Student: The target is a PDZ domain-containing protein from Streptomyces: MKRQTAVAPAPAPSTAPRTAPSAPVVTRLGVEVADDRRPGALVVAVHVPGPGSSAGLVRGDVLLSFGATRVDSAADLARAVARARPGDAVELTVRRRGGGHQQLTAVPGIVT

The starting antibody Fv is: VH: EVQLVESGGGLVQPGGSLRLSCAASGFDLSNAILSWVRQAPGKGLEWVATIDTDRGSTYYLDSVKGRFTISRDSSKNTLYLQMNSLRAEDTAVYYCAPNNLSPTGYWGQGTLVTVSS VL: DIQMTQSPSSLSASVGDRVTITCKASQNVYDRLAWYQQKPGKAPKTLIYLVSSRQTGVPSRFSGSGSGTDFTLTISSLQPEDFATYFCLQSRPGRLTFGQGTKVEIK

A model of the two together, with the target as the first chain:
Amino acid sequence: MKRQTAVAPAPAPSTAPRTAPSAPVVTRLGVEVADDRRPGALVVAVHVPGPGSSAGLVRGDVLLSFGATRVDSAADLARAVARARPGDAVELTVRRRGGGHQQLTAVPGIVT
Amino acid sequence: EVQLVESGGGLVQPGGSLRLSCAASGFDLSNAILSWVRQAPGKGLEWVATIDTDRGSTYYLDSVKGRFTISRDSSKNTLYLQMNSLRAEDTAVYYCAPNNLSPTGYWGQGTLVTVSS
Amino acid sequence: DIQMTQSPSSLSASVGDRVTITCKASQNVYDRLAWYQQKPGKAPKTLIYLVSSRQTGVPSRFSGSGSGTDFTLTISSLQPEDFATYFCLQSRPGRLTFGQGTKVEIK
Repeated sequence: MKRQTAVAPAPAPSTAPRTAPSAPVVTRLGVEVADDRRPGALVVAVHVPGPGSSAGLVRGDVLLSFGATRVDSAADLARAVARARPGDAVELTVRRRGGGHQQLTAVPGIVT
Repeated sequence: EVQLVESGGGLVQPGGSLRLSCAASGFDLSNAILSWVRQAPGKGLEWVATIDTDRGSTYYLDSVKGRFTISRDSSKNTLYLQMNSLRAEDTAVYYCAPNNLSPTGYWGQGTLVTVSS
Repeated sequence: DIQMTQSPSSLSASVGDRVTITCKASQNVYDRLAWYQQKPGKAPKTLIYLVSSRQTGVPSRFSGSGSGTDFTLTISSLQPEDFATYFCLQSRPGRLTFGQGTKVEIK
């Protein structure tokens, strides 16, 4: 019976502030997002299968809105997705690589 | 589905105070960027104040800074504008304007503030 | 602050005309540009958000375009219900700025 839990390594202590890239935030859309220099949430990874891949999100998309919620950061998106009811369709607006805007429909809560 | 209802306007003398309310339904104000926008009779739209509740930031039109205070009460899902030291130039219809990017973002009907002797 | 200069201030047009309204920002506003329609005695109504995305229920004759500092609202074939005042708004995080408005009148 394998009920063993591997002990995760303790996180390395942070001893001083450093300039570092923003860490990606994993969302219930099955995508990882980071802050972009421009307002929005930059998609840095798309998990397949998942709600994001099914909606047509691709790496390099910048999410600008999630339903009624404006998205200016990765944290904005994470909070908006966390509030969404699983199974409800939500319209997204993204800016694609190449500069065009596109509306997509996602259904949060589909397993990645 | 989203509804915003402004209230608290009225006639007030210069130097007086009013508190405007914007009650929201179908929309959670706790993670919203919300603004007050006003329109003087026969004039264009003028931004007054914004609260970014996620970042804890507030912003004000220079002519109202120090006199007006934007706030919210998440337990009542309500946005407020406390207006002190009112002047004739503050006469306008005041609108609550949630997320200017939202496809479901509605403007309320507005509430009239008249500042007159 | 970011100034928004809207052109023209007013125009006269006939039903069926193509109407173009421009909005110029004093600084880059990225994607945070919206267009509003307002009829007399009414609250403003959102037409276009994020430069080019139509709000639900807005007819396809309305389109938005532009980038950076230069933006355009186009009405491809003006209808009687389109006679109104139109505003642009920049909404970068922080302070908001409206254009001064464009009144579209019956010729």

Tutor: Every structure here, and every gain, loss or tie in binding, comes from computation rather than measurement.

Student: What does the first step, H:R55Y+L:S53R, do?

Tutor: It is predicted to diminish binding. H: and L: mark the antibody's heavy and light chains, each numbered sequentially; unprefixed residues are the target's. H:R55 in CDR-H2 forms a salt bridge with D76 on a helix, whereas tyrosine only grazes R79. L:R53 in CDR-L2 gains a hydrogen bond to Q103, but the pose shifts, and that gain may not repay the lost charge pair. We keep the starting design.

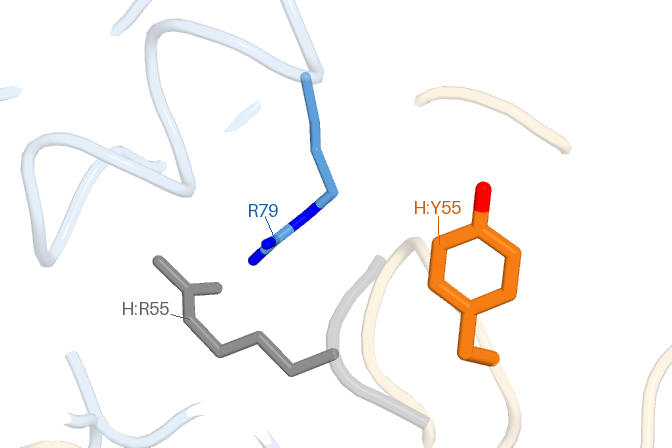
H:R55Y near R79, with the old binder overlaid on the new pose; in close-ups the old side chain is gray, the new one orange and target residues blue. These views use one predicted model apiece and draw its polar contacts as dashes; the discussion ignores those that don't recur across predictions.

Student: How about L:D31N+L:S91D?

Tutor: Predicted affinity is far lower, and no reliable pose emerges. L:D31 in CDR-L1 normally pairs with R95 and hydrogen-bonds to H101, both on strands. Asparagine keeps the shape but drops the charge. L:S91 in CDR-L3 bonds to R70 through its backbone, so either substitution could be responsible.

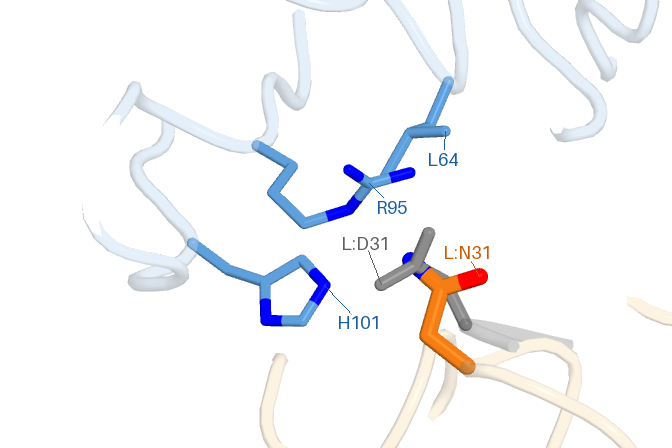
L:D31N overlaid on the earlier pose, with L64, R95 and H101.

Student: And H:L101T+H:S102R?

Tutor: This pair is predicted to boost binding. In CDR-H3, threonine gives up most of leucine's contact with R70, but arginine reaches E91 for a salt bridge, where serine only brushed A68. H:N100 also gains a hydrogen bond to the A68 backbone. The new charge pair is a plausible cause, though not isolated. Both substitutions enter the best design so far.

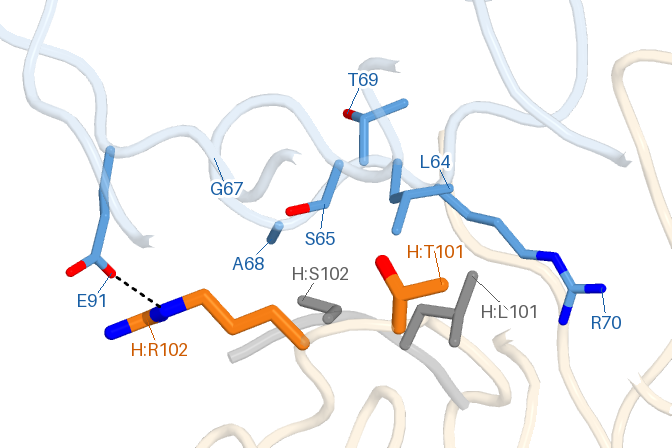
H:L101T+H:S102R with A68, R70, E91 and neighboring residues.

Student: What follows from adding H:T53E+H:N99R?

Tutor: A poorer predicted binder, so neither stays. H:53 in CDR-H2 has no lasting target contact with either side chain. In CDR-H3, H:N99 lightly touches R70, and its replacement presses a positive charge against that arginine. Repulsion is a likely explanation.

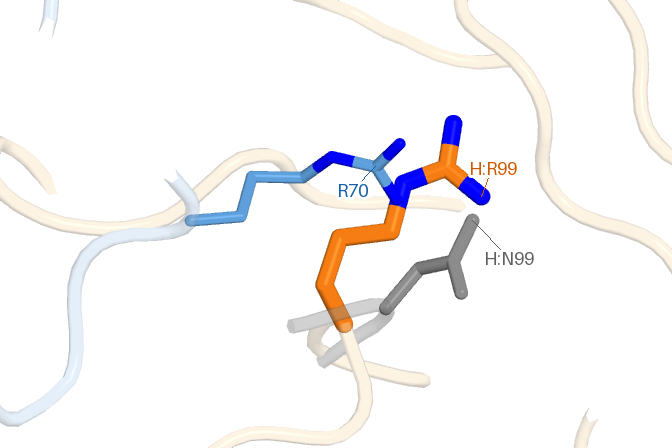
H:N99R beside R70.

Student: What about L:D31H+L:Y49Q?

Tutor: Predicted binding falls sharply, and the complex cannot be placed with confidence. Histidine lacks the negative charge that pairs L:D31 with R95, and the shorter glutamine may not reproduce the hydrogen bond from framework residue L:Y49 to Q103.

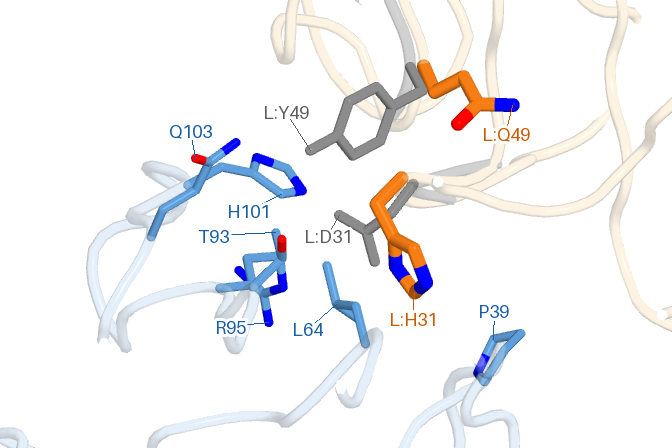
L:D31H+L:Y49Q with R95, H101, Q103 and nearby residues.

Student: How does H:D54N+L:R32F fare?

Tutor: Predicted affinity is higher. L:R32 in CDR-L1 has a salt bridge to D72 and a hydrogen bond to the V71 backbone, but also crowds the like-charged R70. Phenylalanine trades all that for nonpolar contact with P39 and L64. In CDR-H2, H:N54 settles against D76 and R79, where aspartate only skimmed R79. The pose shifts, and H:T101 bonds to the L64 backbone. Less repulsion and more hydrophobic burial may both help. This becomes the best design so far.

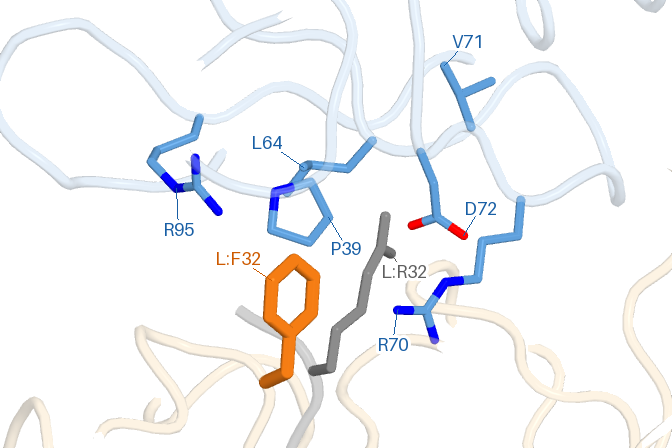
L:R32F with P39, L64, R70 and D72 among the surrounding residues.

Student: Next, H:I33L+L:F32P?

Tutor: That is a much poorer predicted binder, with no dependable pose. Proline removes the ring covering P39 and L64 and could distort CDR-L1. Leucine may also alter how H:33 in CDR-H1 fits against R70.

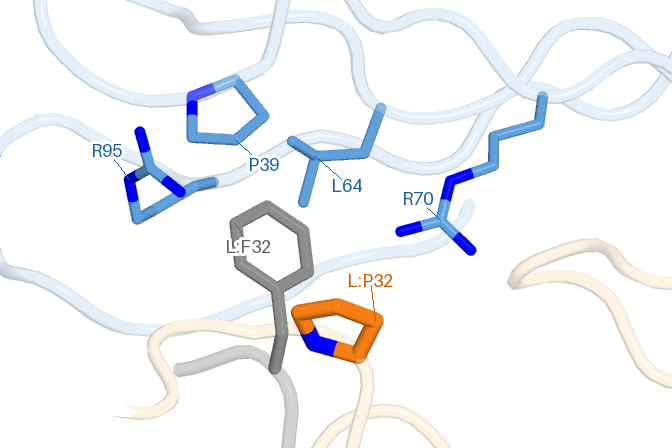
L:F32P with P39, L64, R70 and R95.

Student: What happens with H:N31V+L:D31Y?

Tutor: They are predicted to diminish binding greatly. Valine in CDR-H1 retains asparagine's contact with R83 and adds T69. Tyrosine lies against R38, L64 and R95 and bonds to the P39 backbone, but the R95 salt bridge and H101 hydrogen bond disappear, as does the bond from L:Y49 to Q103. Extra surface contact seems a poor exchange for these polar interactions.

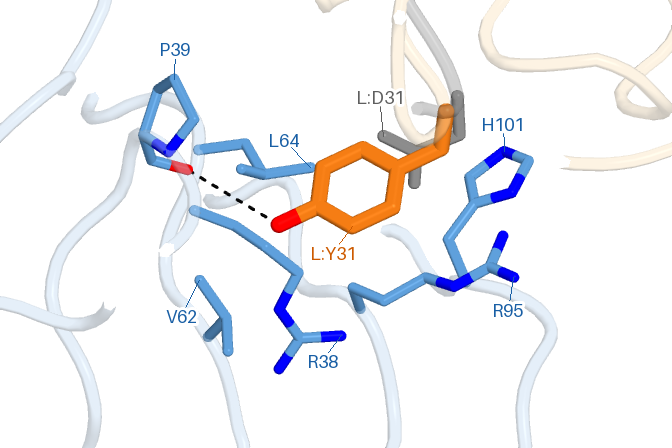
L:D31Y with R38, P39, L64, R95 and H101 among its neighbors.

Student: And H:N31E+L:D31Q?

Tutor: Predicted affinity drops steeply, leaving no trustworthy pose. Glutamate at H:31 might suit nearby R83, but glutamine at L:31, though able to hydrogen-bond, offers R95 no charge. That loss may dominate.

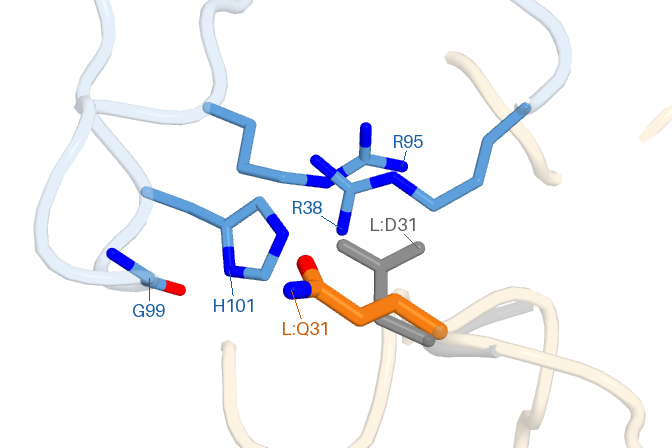
L:D31Q overlaid on the earlier pose, with R38, R95, G99 and H101.

Student: Where does H:R102S+L:P93S lead?

Tutor: To lower predicted affinity. Restoring serine at H:102 removes the E91 salt bridge. In CDR-L3, L:P93 rests against P39 and D72, while serine merely brushes R70. The pose moves, and H:N99 and H:N100 lose hydrogen bonds to the loop carrying A68 and R70. Either substitution could contribute.

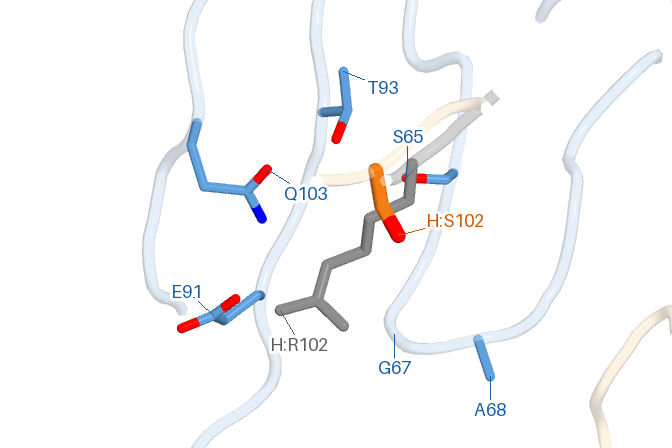
H:R102S with G67, E91, T93, Q103 and nearby residues.

Student: What of L:S91N+L:R92Y?

Tutor: The variant is a far poorer predicted binder. L:N91 keeps the backbone hydrogen bond to R70, and L:Y92 meets P39, where arginine had only glancing contact with R70. The pose shifts, but the contacts themselves do not explain the drop.

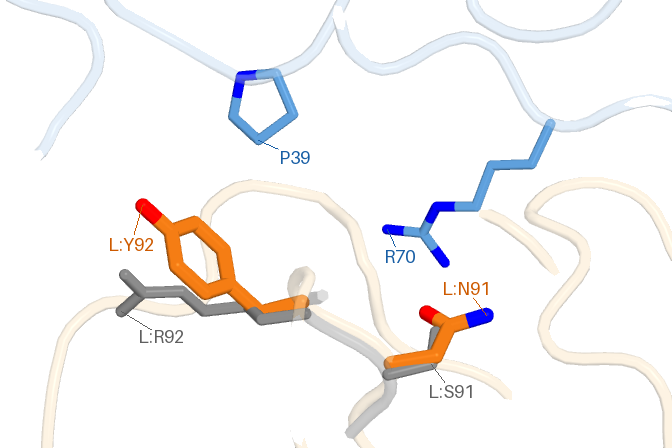
L:S91N+L:R92Y with P39 and R70, the old binder overlaid on the new pose.

Student: How does H:T101I+L:Y30H compare?

Tutor: Predicted binding is about the same. Isoleucine replaces threonine's hydrogen bond to the L64 backbone with nonpolar contact and stays against R70. Histidine in CDR-L1 keeps tyrosine's contact with R38 but loses P39. Both positions may be tolerant, or the effects may cancel. The best design so far is unchanged.

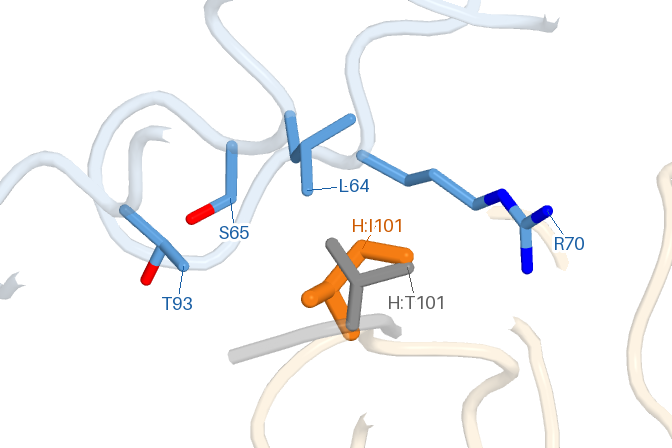
H:T101I with L64, S65, R70 and T93.

Student: What does H:R55N+L:D31W give?

Tutor: Much lower predicted affinity, and no convincing pose. H:R55 by now bridges to D72 and D76, while L:D31 pairs with R95. Neutral replacements forfeit charge pairing on both chains, and tryptophan's bulk may add to the trouble.

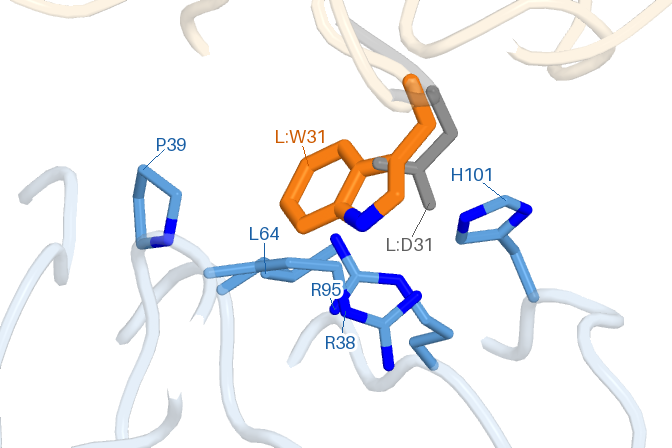
L:D31W overlaid on the earlier pose, with R38, P39, L64, R95 and H101.

Student: And L:Y49S+L:S91P?

Tutor: Together they are predicted to diminish binding severely. Serine no longer reaches Q103, although proline preserves the backbone bond to R70. The pose shifts, and CDR-H3 loses its E91 salt bridge and its hydrogen bonds to A68 and R70. These light-chain positions may therefore help align the heavy chain too.

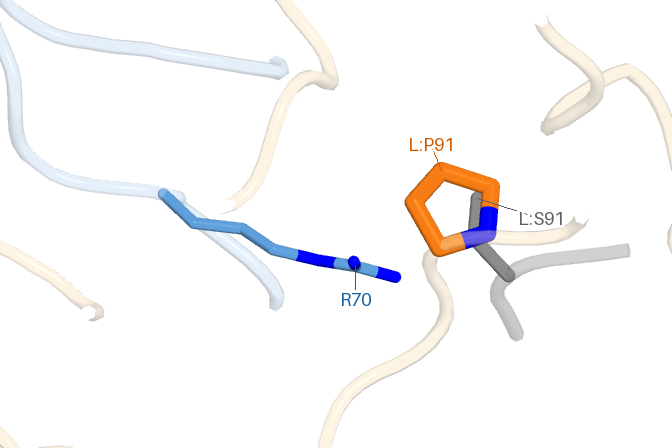
L:S91P beside R70.

Student: What is the outcome of H:P103K+L:P93L?

Tutor: A far poorer predicted binder. H:103 in CDR-H3 only grazes Q103 either way. Leucine at L:93 loses proline's fit against P39 and D72, and the shifted pose again costs H:N99 and H:N100 their hydrogen bonds. Removing either proline could also loosen its loop.

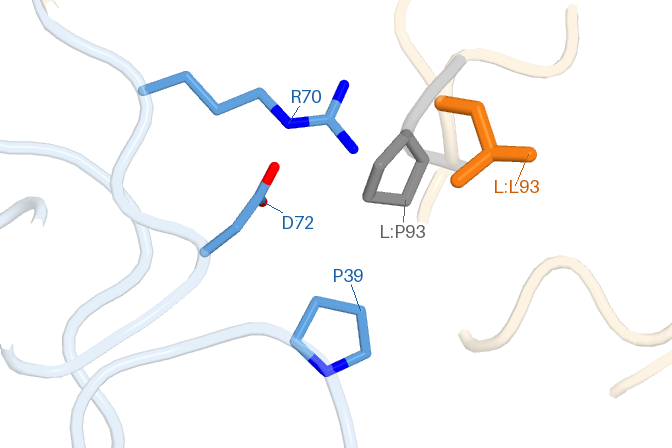
L:P93L with P39, R70 and D72.

Student: How about H:N100H+L:S53N?

Tutor: These are predicted to boost binding. L:N53 lies against H101 and hydrogen-bonds to it, where serine hardly made contact. H:H100 gives up asparagine's bond to the A68 backbone and only skims R70, and other heavy-chain contacts fade as the pose shifts. The firmer hold on H101 is the clearest gain, but the contacts explain the result only partly. Both join the best design so far.

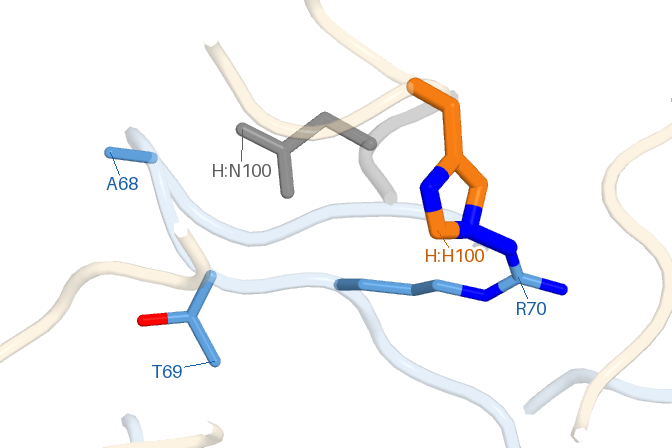
H:N100H with A68, T69 and R70.

Student: And L:F32W+L:P93A?

Tutor: Predicted affinity is much lower. Tryptophan keeps L64 but trades P39 for R70, while alanine loses proline's contacts with P39 and D72. With both rings gone from P39, the pose moves and L:N53 loses its bond to H101. Uncovering that nonpolar patch may be the main cost.

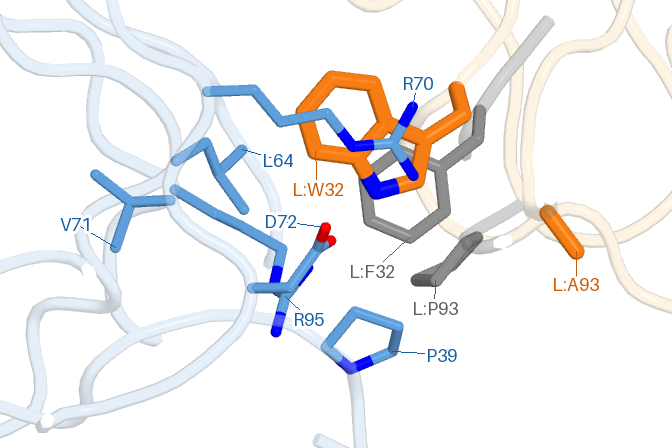
L:F32W+L:P93A with P39, L64, R70, D72 and neighboring residues.

Student: Which design is best overall?

Tutor: The one carrying H:D54N+H:N100H+H:L101T+H:S102R+L:R32F+L:S53N. It is a far better predicted binder than the start, with a confidently modelled interface.

Its sequence is: VH: EVQLVESGGGLVQPGGSLRLSCAASGFDLSNAILSWVRQAPGKGLEWVATIDTNRGSTYYLDSVKGRFTISRDSSKNTLYLQMNSLRAEDTAVYYCAPNHTRPTGYWGQGTLVTVSS VL: DIQMTQSPSSLSASVGDRVTITCKASQNVYDFLAWYQQKPGKAPKTLIYLVSNRQTGVPSRFSGSGSGTDFTLTISSLQPEDFATYFCLQSRPGRLTFGQGTKVEIK

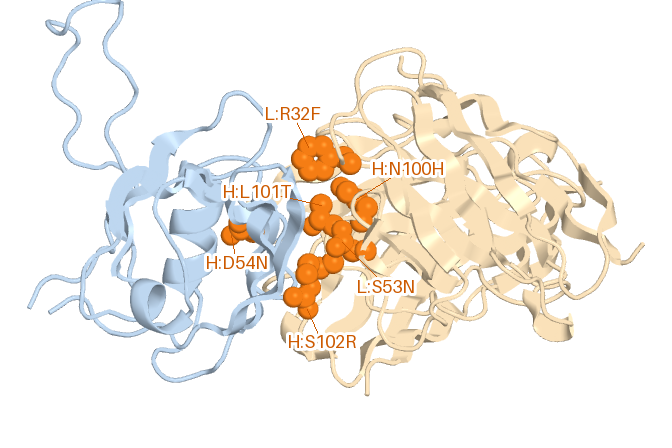
The whole final complex, with the target pale blue, the binder pale orange and side chains that differ from the start as orange spheres.

Student: So what does this target want from a binder?

Tutor: Substitutions came in pairs, so individual roles are inferred, but the predictions favor matched charges around a nonpolar patch. They favor aspartate at L:31 for R95 and H101; every variant replacing it was a far poorer predicted binder. They also favor arginine at H:55 for D76 and at H:102 for E91.

P39 and L64 suit nonpolar side chains, with phenylalanine at L:32, proline at L:93 and leucine at L:50. Neutral hydrogen-bonding groups complete the edges: L:N53 to H101, L:Y49 to Q103 and H:N54 to R83. R70 is best met by uncharged residues, such as H:I33, H:T101 and the backbone of L:S91, while H:101 and L:30 appear to allow some variation.

The predictions argue against placing positive charge against R70, neutralizing L:31, H:55 or H:102, shortening L:Y49, and replacing L:S91, L:F32 or L:P93.